# Swapping side chains on a minibinder

The target was 6,7-dimethyl-8-ribityllumazine synthase from Kangiellaceae.

Target sequence: MSNFKLDFSKTEYKDGKVAIVHARFNEPLINMMIDGAQAKLSELNVPSDNIELFDVAGAYELPYAVQQVAKTREFDAVIAIGVVIRGDTPHFDYVSGESSNGLMRVSLDHNIPVIFGILTVNTEAQAEERANPTKMNKGGEAAATAIEMINLTRSLQSRG

Starting binder: GKKMTREEILKTAFALTFYYMAEDMKHFKKLIEEEMKKYDNDKYQERLEELKEDAYDEEKFEEAFQEFIDVLNEMADELDEEEKQ

Computed backbone of the complex, before any changes:
């Protein structure tokens, strides 16, 4: 099976501070996502002082927490990390949809990139394949994407 | 035609990136289609059409997103060049 990854060899860290706002539910999978994201940020030479973590109970709480983080104006991008597996809740579509809609609203309302790092899958195996840094590494992908979006934002707003 | 402003490019980038990371191929494609209708994209029209088609192919979705980032960066570079002239 071929891996479909962004070409992160072109992503360059220039400056910026990143928040990682993550759920606690499904902790082993969450930790894989965080590990992948932090490893990628380190690979891109993001100073540890420019990375800050915040936690909430589950994916449903992410939009509120991300909004509070965005309102501080201390961060240039927010990576939202969660895991929602169909079968863990009879309201899978509602939790997934409300988390997605809420995060999109925060991003546009506060003019800050919010990277969707919530795994919404049918099985734990699908989640593990996406989260595992040696497989799809969606956490690492989210981190690189955050830096790319910071760079784009600065290019557009710096007017040079 | 109407060109995208810096703010419109930025918000489009936020939304498309969000849908890419969510693996929401339907909304990703729909947003590209909306941009083609709203703005004068003659220079980028062929690339945007290819992105639209690639967005429904799971094997090409990542490549479509990377090409999208490239298009937005080129649009930003054009705005920077126009301001220097």
């Amino acid at each position: 099976m071929s891996n479909f990854k962004l070409d992160f060899s072109k992503t360059e860290y220039k400056d910026g501070k990143v928040a990682i706002v993550h759920a606690r539910f499904n902790e082993p999978l969450i930790n894989m996502m965080i590990d992948g994201a932090q490893a990628k940020l380190s690979e891109l030479n993001v100073p540890s002082d420019n990375i800050e973590l915040f936690d909430v109970a589950g994916a449903y709480e992410l939009p509120y927490a991300v909004q509070q983080v965005a309102k501080t104006r201390e961060f240039d991008a927010v990576i939202a990390i969660g895991v929602v597996i169909r079968g863990d809740t009879p309201h899978f579509d509602y939790v997934s949809g409300e988390s997605s809609n809420g995060l999109m609203r925060v991003s546009l309302d506060h003019n800050i990139p919010v990277i969707f790092g919530i795994l919404t899958v049918n099985t734990e195996a699908q989640a593990e394949e996406r989260a595992n840094p040696t497989k799809m590494n969606k956490g690492g992908e989210a981190a690189a994407t955050a830096i790319e979006m910071i760079n784009l934002t600065r290019s557009l707003q710096s007017r040079g | 035609g109407k060109k995208m402003t810096r703010e419109e490019i930025l918000k489009t980038a936020f939304a498309l990136t969000f849908y890419y990371m969510a693996e929401d191929m339907k909304h990703f494609k729909k947003l590209i289609e909306e941009e083609m209708k709203k703005y004068d994209n003659d220079k980028y029209q062929e690339r945007l059409e290819e992105l639209k088609e690639d967005a429904y192919d799971e094997e090409k979705f990542e490549e479509a997103f990377q090409e999208f980032i490239d298009v937005l960066n080129e649009m930003a570079d054009e705005l920077d060049e126009e301001e220097k002239q």

Every structure and every effect on binding described here came from a computer prediction, not a measurement.

1. The first candidate combined Y44F, E62K and N73Q. Binder Y44 had no steady target contact, E62 grazed target K5 and L6, and N73 grazed target L152. Where these swaps were made, predicted affinity climbed, and this design replaced the start as the reference. The binder shifted, K62 formed a salt bridge with target E141, and Q73 brushed target L152 and S155. Putting a positive charge near E141 plausibly helped, though no swap was tested alone.

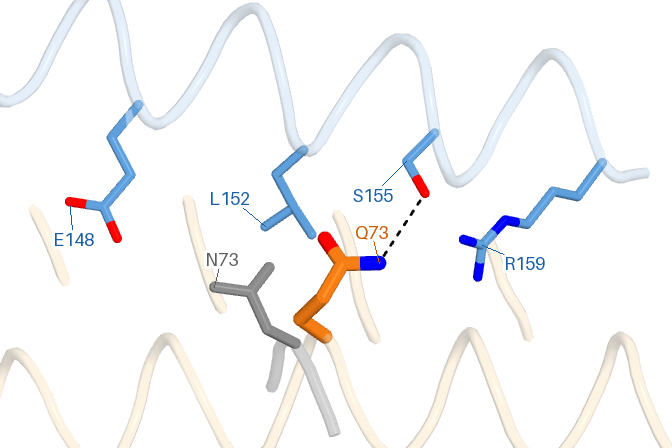
N73Q near target L152 and S155, with the old side chain in gray, the new one in orange and target residues in blue. Dashes in these pictures mark polar contacts in a single prediction; the text follows the consensus of the predictions, so the two can differ.

2. Next came A13T, at a first-helix alanine that only skimmed target M149 and L152. This variant was expected to bind more weakly than the reference, and was dropped. T13 packed against both residues, but binder T17 lost its hold on target T145 and M149. The branched threonine may have gained its contacts at a neighbor's expense.

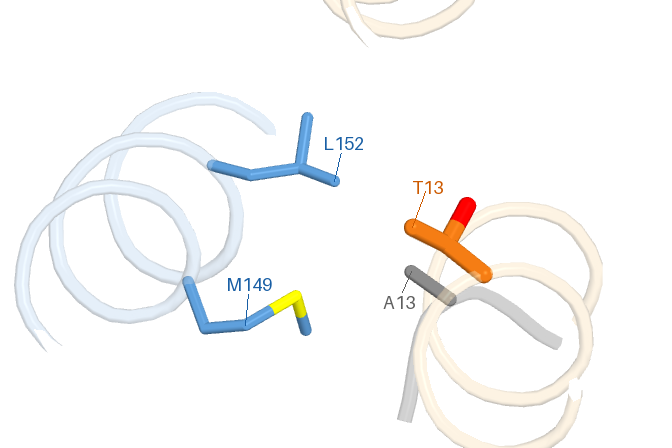
A13T beside target M149 and L152.

3. D80S replaced a fourth-helix aspartate that had no lasting contact with the target. The change was predicted to be neutral for binding, so the reference stood. S80 lightly touched target S155 and S158, and binder K11 gained a hydrogen bond to the backbone of target L108. Either small polar residue seemed acceptable at this edge of the interface.

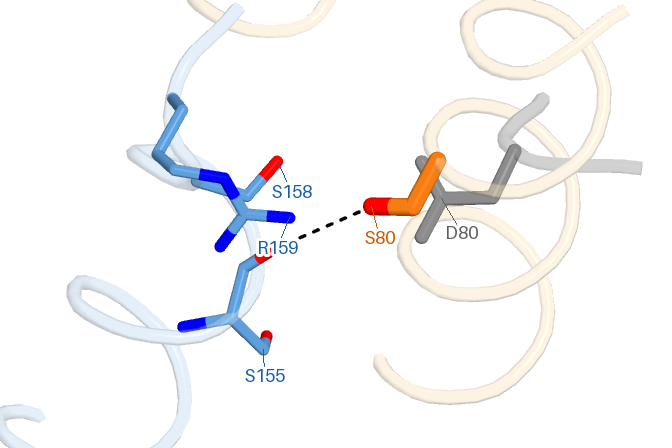
D80S with target S155, S158 and R159.

4. A22F, E59N and D70Y arrived together. Binder A22 rested against target F116, while E59 and D70 had no steady partners on the target. For predicted binding, the combination was very harmful, and it was discarded. The model could not place the binder with confidence, leaving no new contacts to read. A phenyl ring may not have fitted where a methyl group sat, but the other swaps could have contributed.

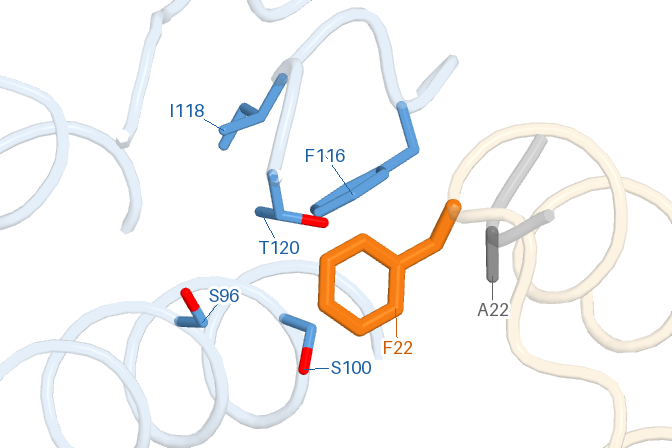
A22F among target S100, F116, I118 and T120.

5. F28Q changed a second-helix phenylalanine that lay against target S100, M104 and F116. For this swap, the model expected binding to fall sharply, and F28 stayed. No reliable bound arrangement emerged. Since this was the only change, position 28 clearly mattered to the prediction, probably because a polar amide was a poor substitute for a ring covering a largely hydrophobic patch.

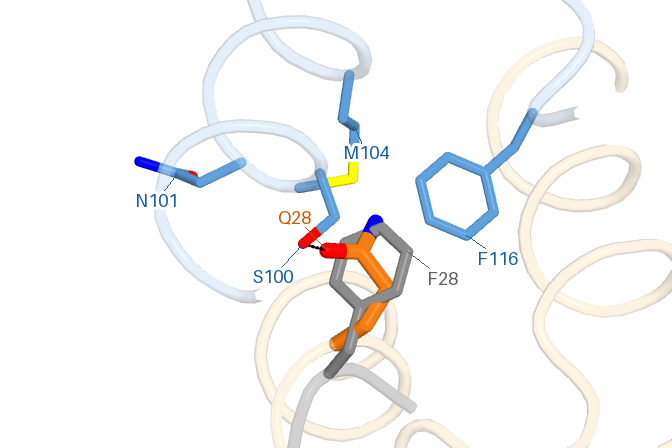
F28Q facing target S100, N101, M104 and F116.

6. This candidate carried F18Y, E35P and K62Q. Binder F18 nestled among target L103, M104, S107, V114 and F116. Binder E35 paired with target R105 and touched L108, while binder K62 paired with target E141. With these swaps in place, modelled affinity slipped, and none was kept. Y18 hydrogen-bonded to target S100 but left L103, S107 and V114, and P35 made no steady contact. Q62 traded the salt bridge for a hydrogen bond and also engaged target F4 and L6. The tyrosine hydroxyl may have drawn the ring out of its hydrophobic seat, although the lost charge pairs or a proline within a helix could also explain the result.

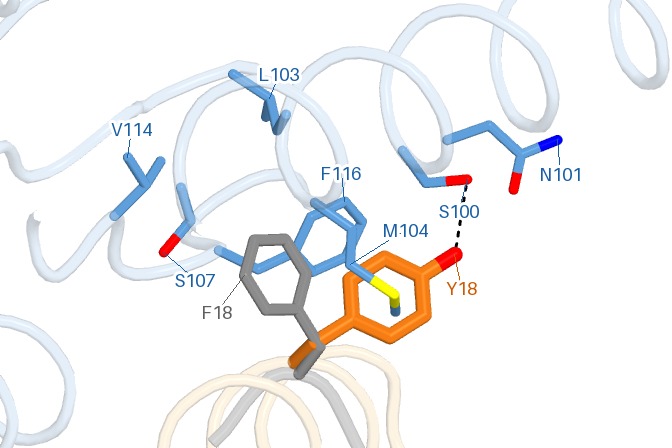
F18Y with target S100, L103, M104, S107, V114 and F116.

7. F14W, F18M and K62E followed. Binder F14 lay against target N111, I112, P113 and M149, binder F18 covered the patch around target M104 and F116, and K62 bridged to target E141. One would have expected this variant to bind far more weakly than the reference, which stayed in place. No trustworthy complex was predicted. Extra bulk at 14, a missing ring at 18 and a negative charge near target E141 were all plausible causes.

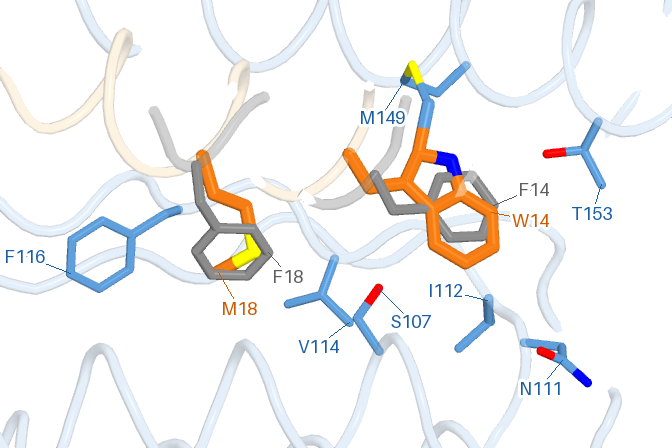
F14W and F18M near target N111, I112, V114, F116 and M149.

8. The next swaps were F18R, E23H and A76D. Binder F18 occupied its hydrophobic patch, E23 formed a salt bridge with target R130, and A76 leaned on target L156. These changes badly hurt predicted binding and were set aside. The binder's position became uncertain, so any explanation rested on chemistry alone. Burying charges against nonpolar surfaces is costly, as R18 and D76 may have illustrated, and histidine lacks the negative charge that suited target R130.

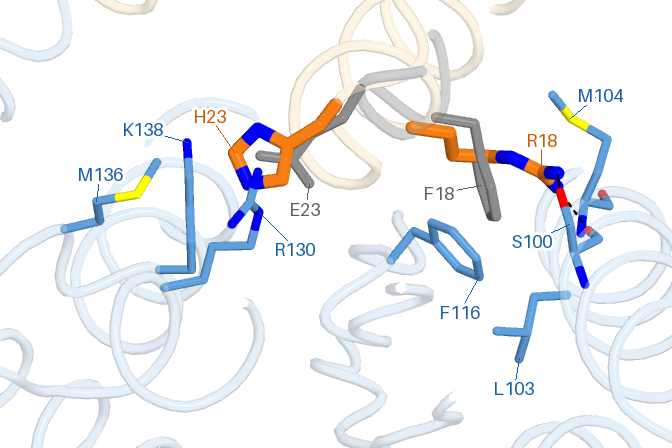
F18R and E23H with target L103, M104, F116, R130 and K138.

9. F14L came with E50N and E53K. Binder F14 touched target N111, I112, P113 and M149, whereas the third-helix glutamates had no stable target contact. For computed binding, the trio was beneficial, and it entered the reference. L14 kept target N111, I112 and P113 and exchanged M149 for L108. Binder L10 also reached target N111, and binder K11 hydrogen-bonded to the backbone of target L108. The smaller, still hydrophobic leucine may have let the helix settle against this loop, though the accompanying charge changes could have mattered too.

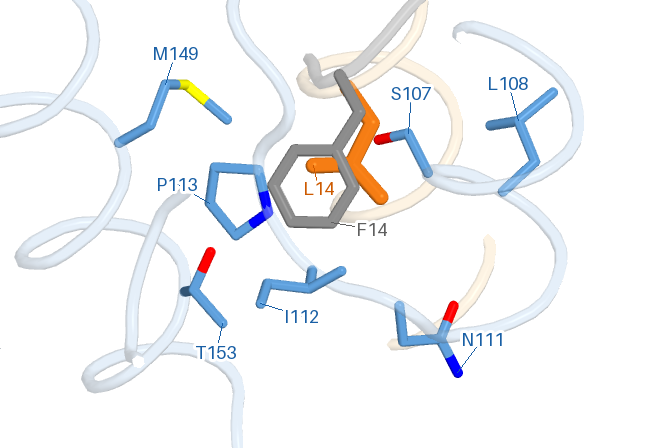
F14L beside target L108, N111, I112, P113 and M149.

10. L14E, E23F and E58K were then tried together. Binder L14 sat against target L108, N111, I112 and P113, binder E23 now bridged to both target R130 and K138, and binder E58 had no regular partner. For this set, the model expected binding to fall steeply, and the reference was unchanged. It found no convincing placement for the binder. A likely problem was mismatched chemistry, with a charge at a mostly nonpolar site and a nonpolar ring where salt bridges had been.

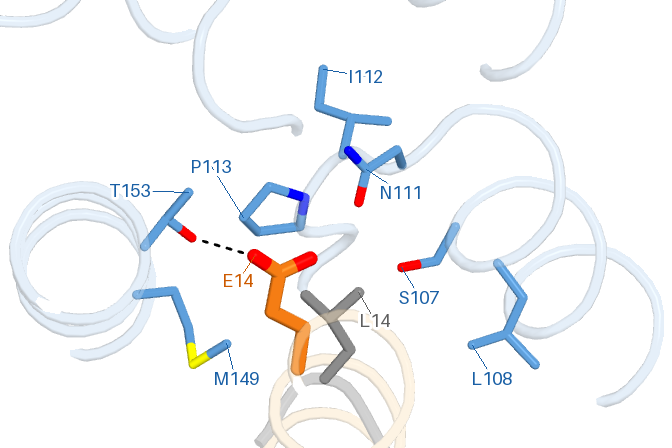
L14E near target L108, N111, I112 and P113.

11. D54Y altered a third-helix aspartate with no steady target contact. Where this swap was made, predicted affinity rose, making it part of the reference. Y54 did not engage the target either. Elsewhere, binder Q66 gained a hydrogen bond to the backbone of target L6, and binder T17 lost contact with target T145. These indirect changes did not clearly explain the gain.

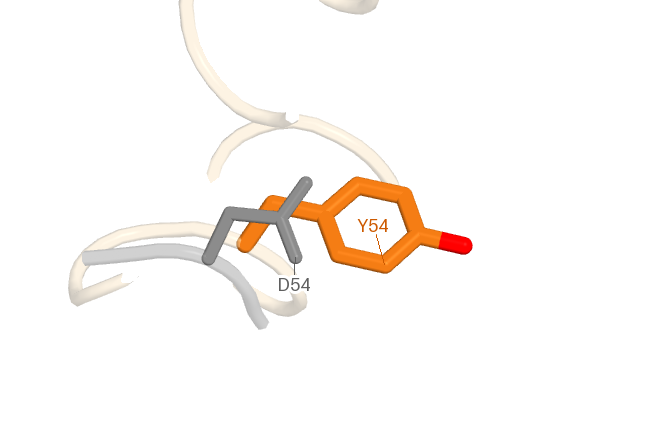
D54Y, with no target residue close enough to draw.

12. F28M revisited the binder ring that covered target S100, M104 and F116. Compared with the reference, the variant was expected to bind much more weakly, so it was dropped. M28 still reached target S100 and M104, but not F116. Binder K11 stopped packing against target L108, and E23 lost its salt bridge to target K138. Taken with F28Q, this suggested that hydrophobicity alone was not enough, and that the site favored a broad, rigid ring over a flexible chain.

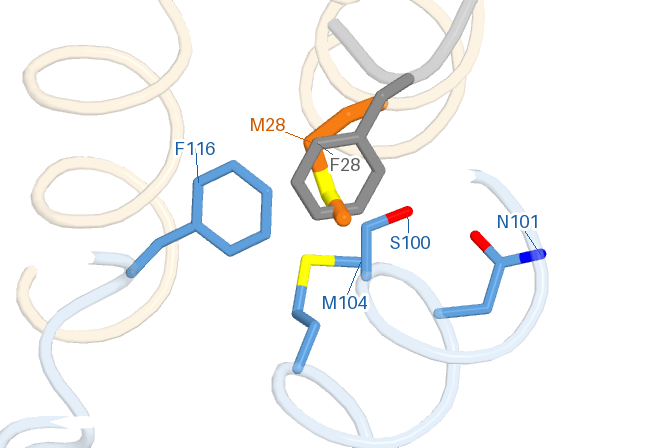
F28M alongside target S100, N101, M104 and F116.

13. Another candidate joined L10F, F18R and L72F. Binder L10 contacted target N111, T153 and Q157, binder F18 lay on the patch around target M104, and L72 just reached target L156. The changes severely hurt modelled binding and were not retained. The predicted complex was too uncertain to interpret. Both candidates containing F18R had now fared badly, consistent with a penalty for burying charge, although neither isolated that swap.

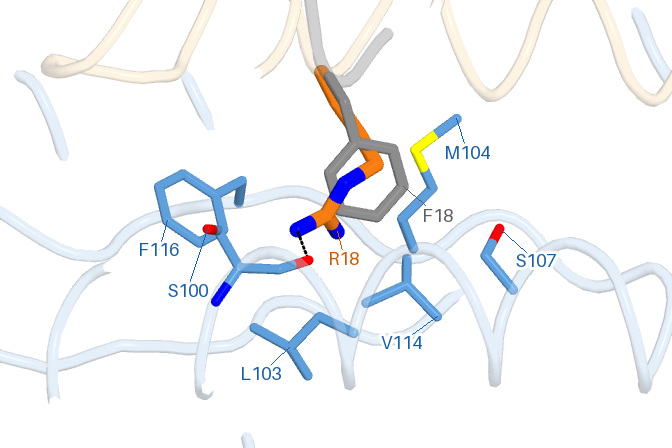
F18R among target L103, M104, S107, V114 and F116.

14. I69Y replaced a fourth-helix isoleucine that rested on target L152. For binding to the target, it was predicted to be harmful, and I69 remained. Y69 touched target M149 as well as L152, and binder T17 regained target T145. However, binder M21 lost contact with target E141, and Q66 lost its hydrogen bond to target L6. The larger side chain may have nudged other parts of the binder out of position.

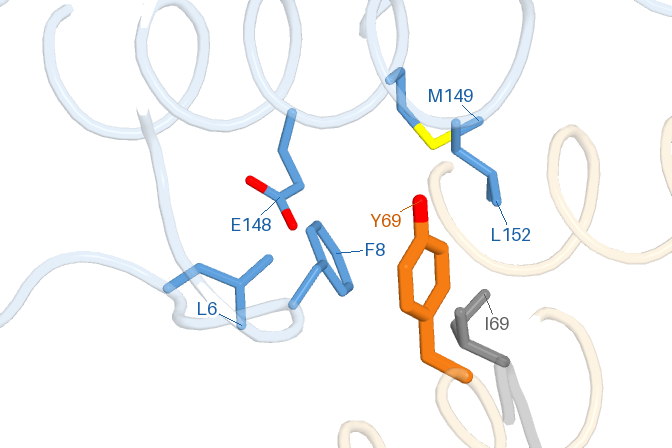
I69Y with target L6, F8, M149 and L152.

15. R47A shortened a third-helix arginine that had no persistent target contact. For this swap, the model expected binding to rise, and the candidate became the reference. A47 also stayed clear of the target. Binder L10, F28 and E35 lost their packing against target Q157, F116 and L108, respectively, so the contacts offered no explanation for the improvement.

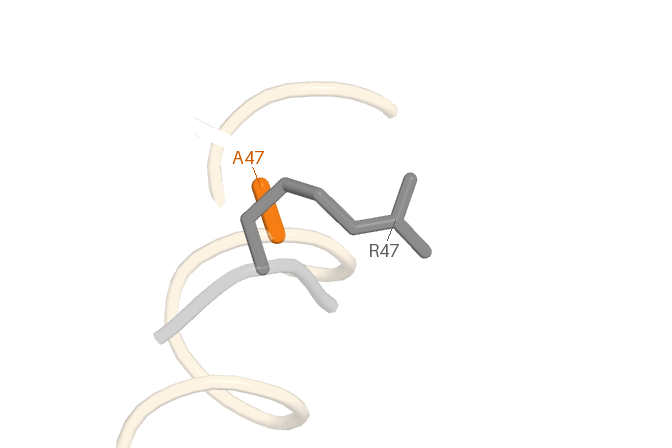
R47A, with no target residue near enough to appear.

That last candidate was the best overall, with far better predicted binding than the start and a confidently modelled interface. It carried F14L, Y44F, R47A, E50N, E53K, D54Y, E62K and N73Q.

Final binder: GKKMTREEILKTALALTFYYMAEDMKHFKKLIEEEMKKYDNDKFQEALENLKKYAYDEEKFKEAFQEFIDVLQEMADELDEEEKQ

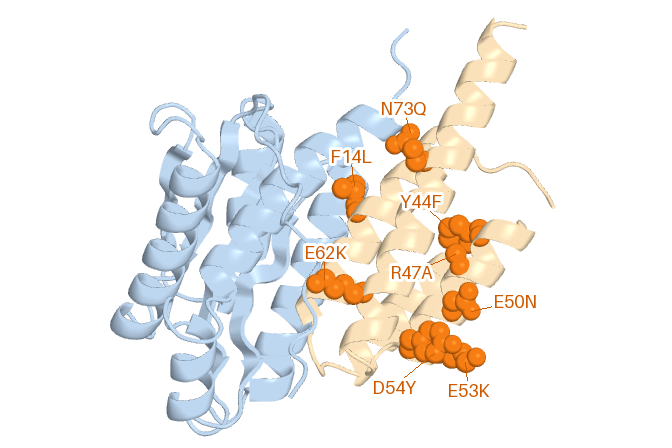
The final complex, with the target in pale blue, the binder in pale orange and side chains that differ from the start as orange spheres.

The predictions favored a hydrophobic center, with binder F18, M21 and F28 covering the surface around target M104 and F116. The case for phenylalanine was firmest at 28, where glutamine and methionine each did great harm alone. Every replacement at 18 also fared worse, but always alongside other swaps. At binder position 14, leucine suited the target loop from N111 to P113, while candidates with tryptophan or glutamate did poorly.

Around that center, the favored binder offered an acidic E23 to target R130 and K138, and hydrogen bonds from K11, Y20 and Q73 to target L108, E141 and S155, respectively. It also kept lysine at 62, although that residue ended up against target L6 without its earlier salt bridge. Near target M149 and L152, the model preferred binder A13 and I69 to the larger residues tried.

Overall, the predictions argued against crowding those positions, placing charges on hydrophobic patches or giving up the central rings. They also rewarded Y54 and A47, away from the interface, for reasons the contacts did not reveal.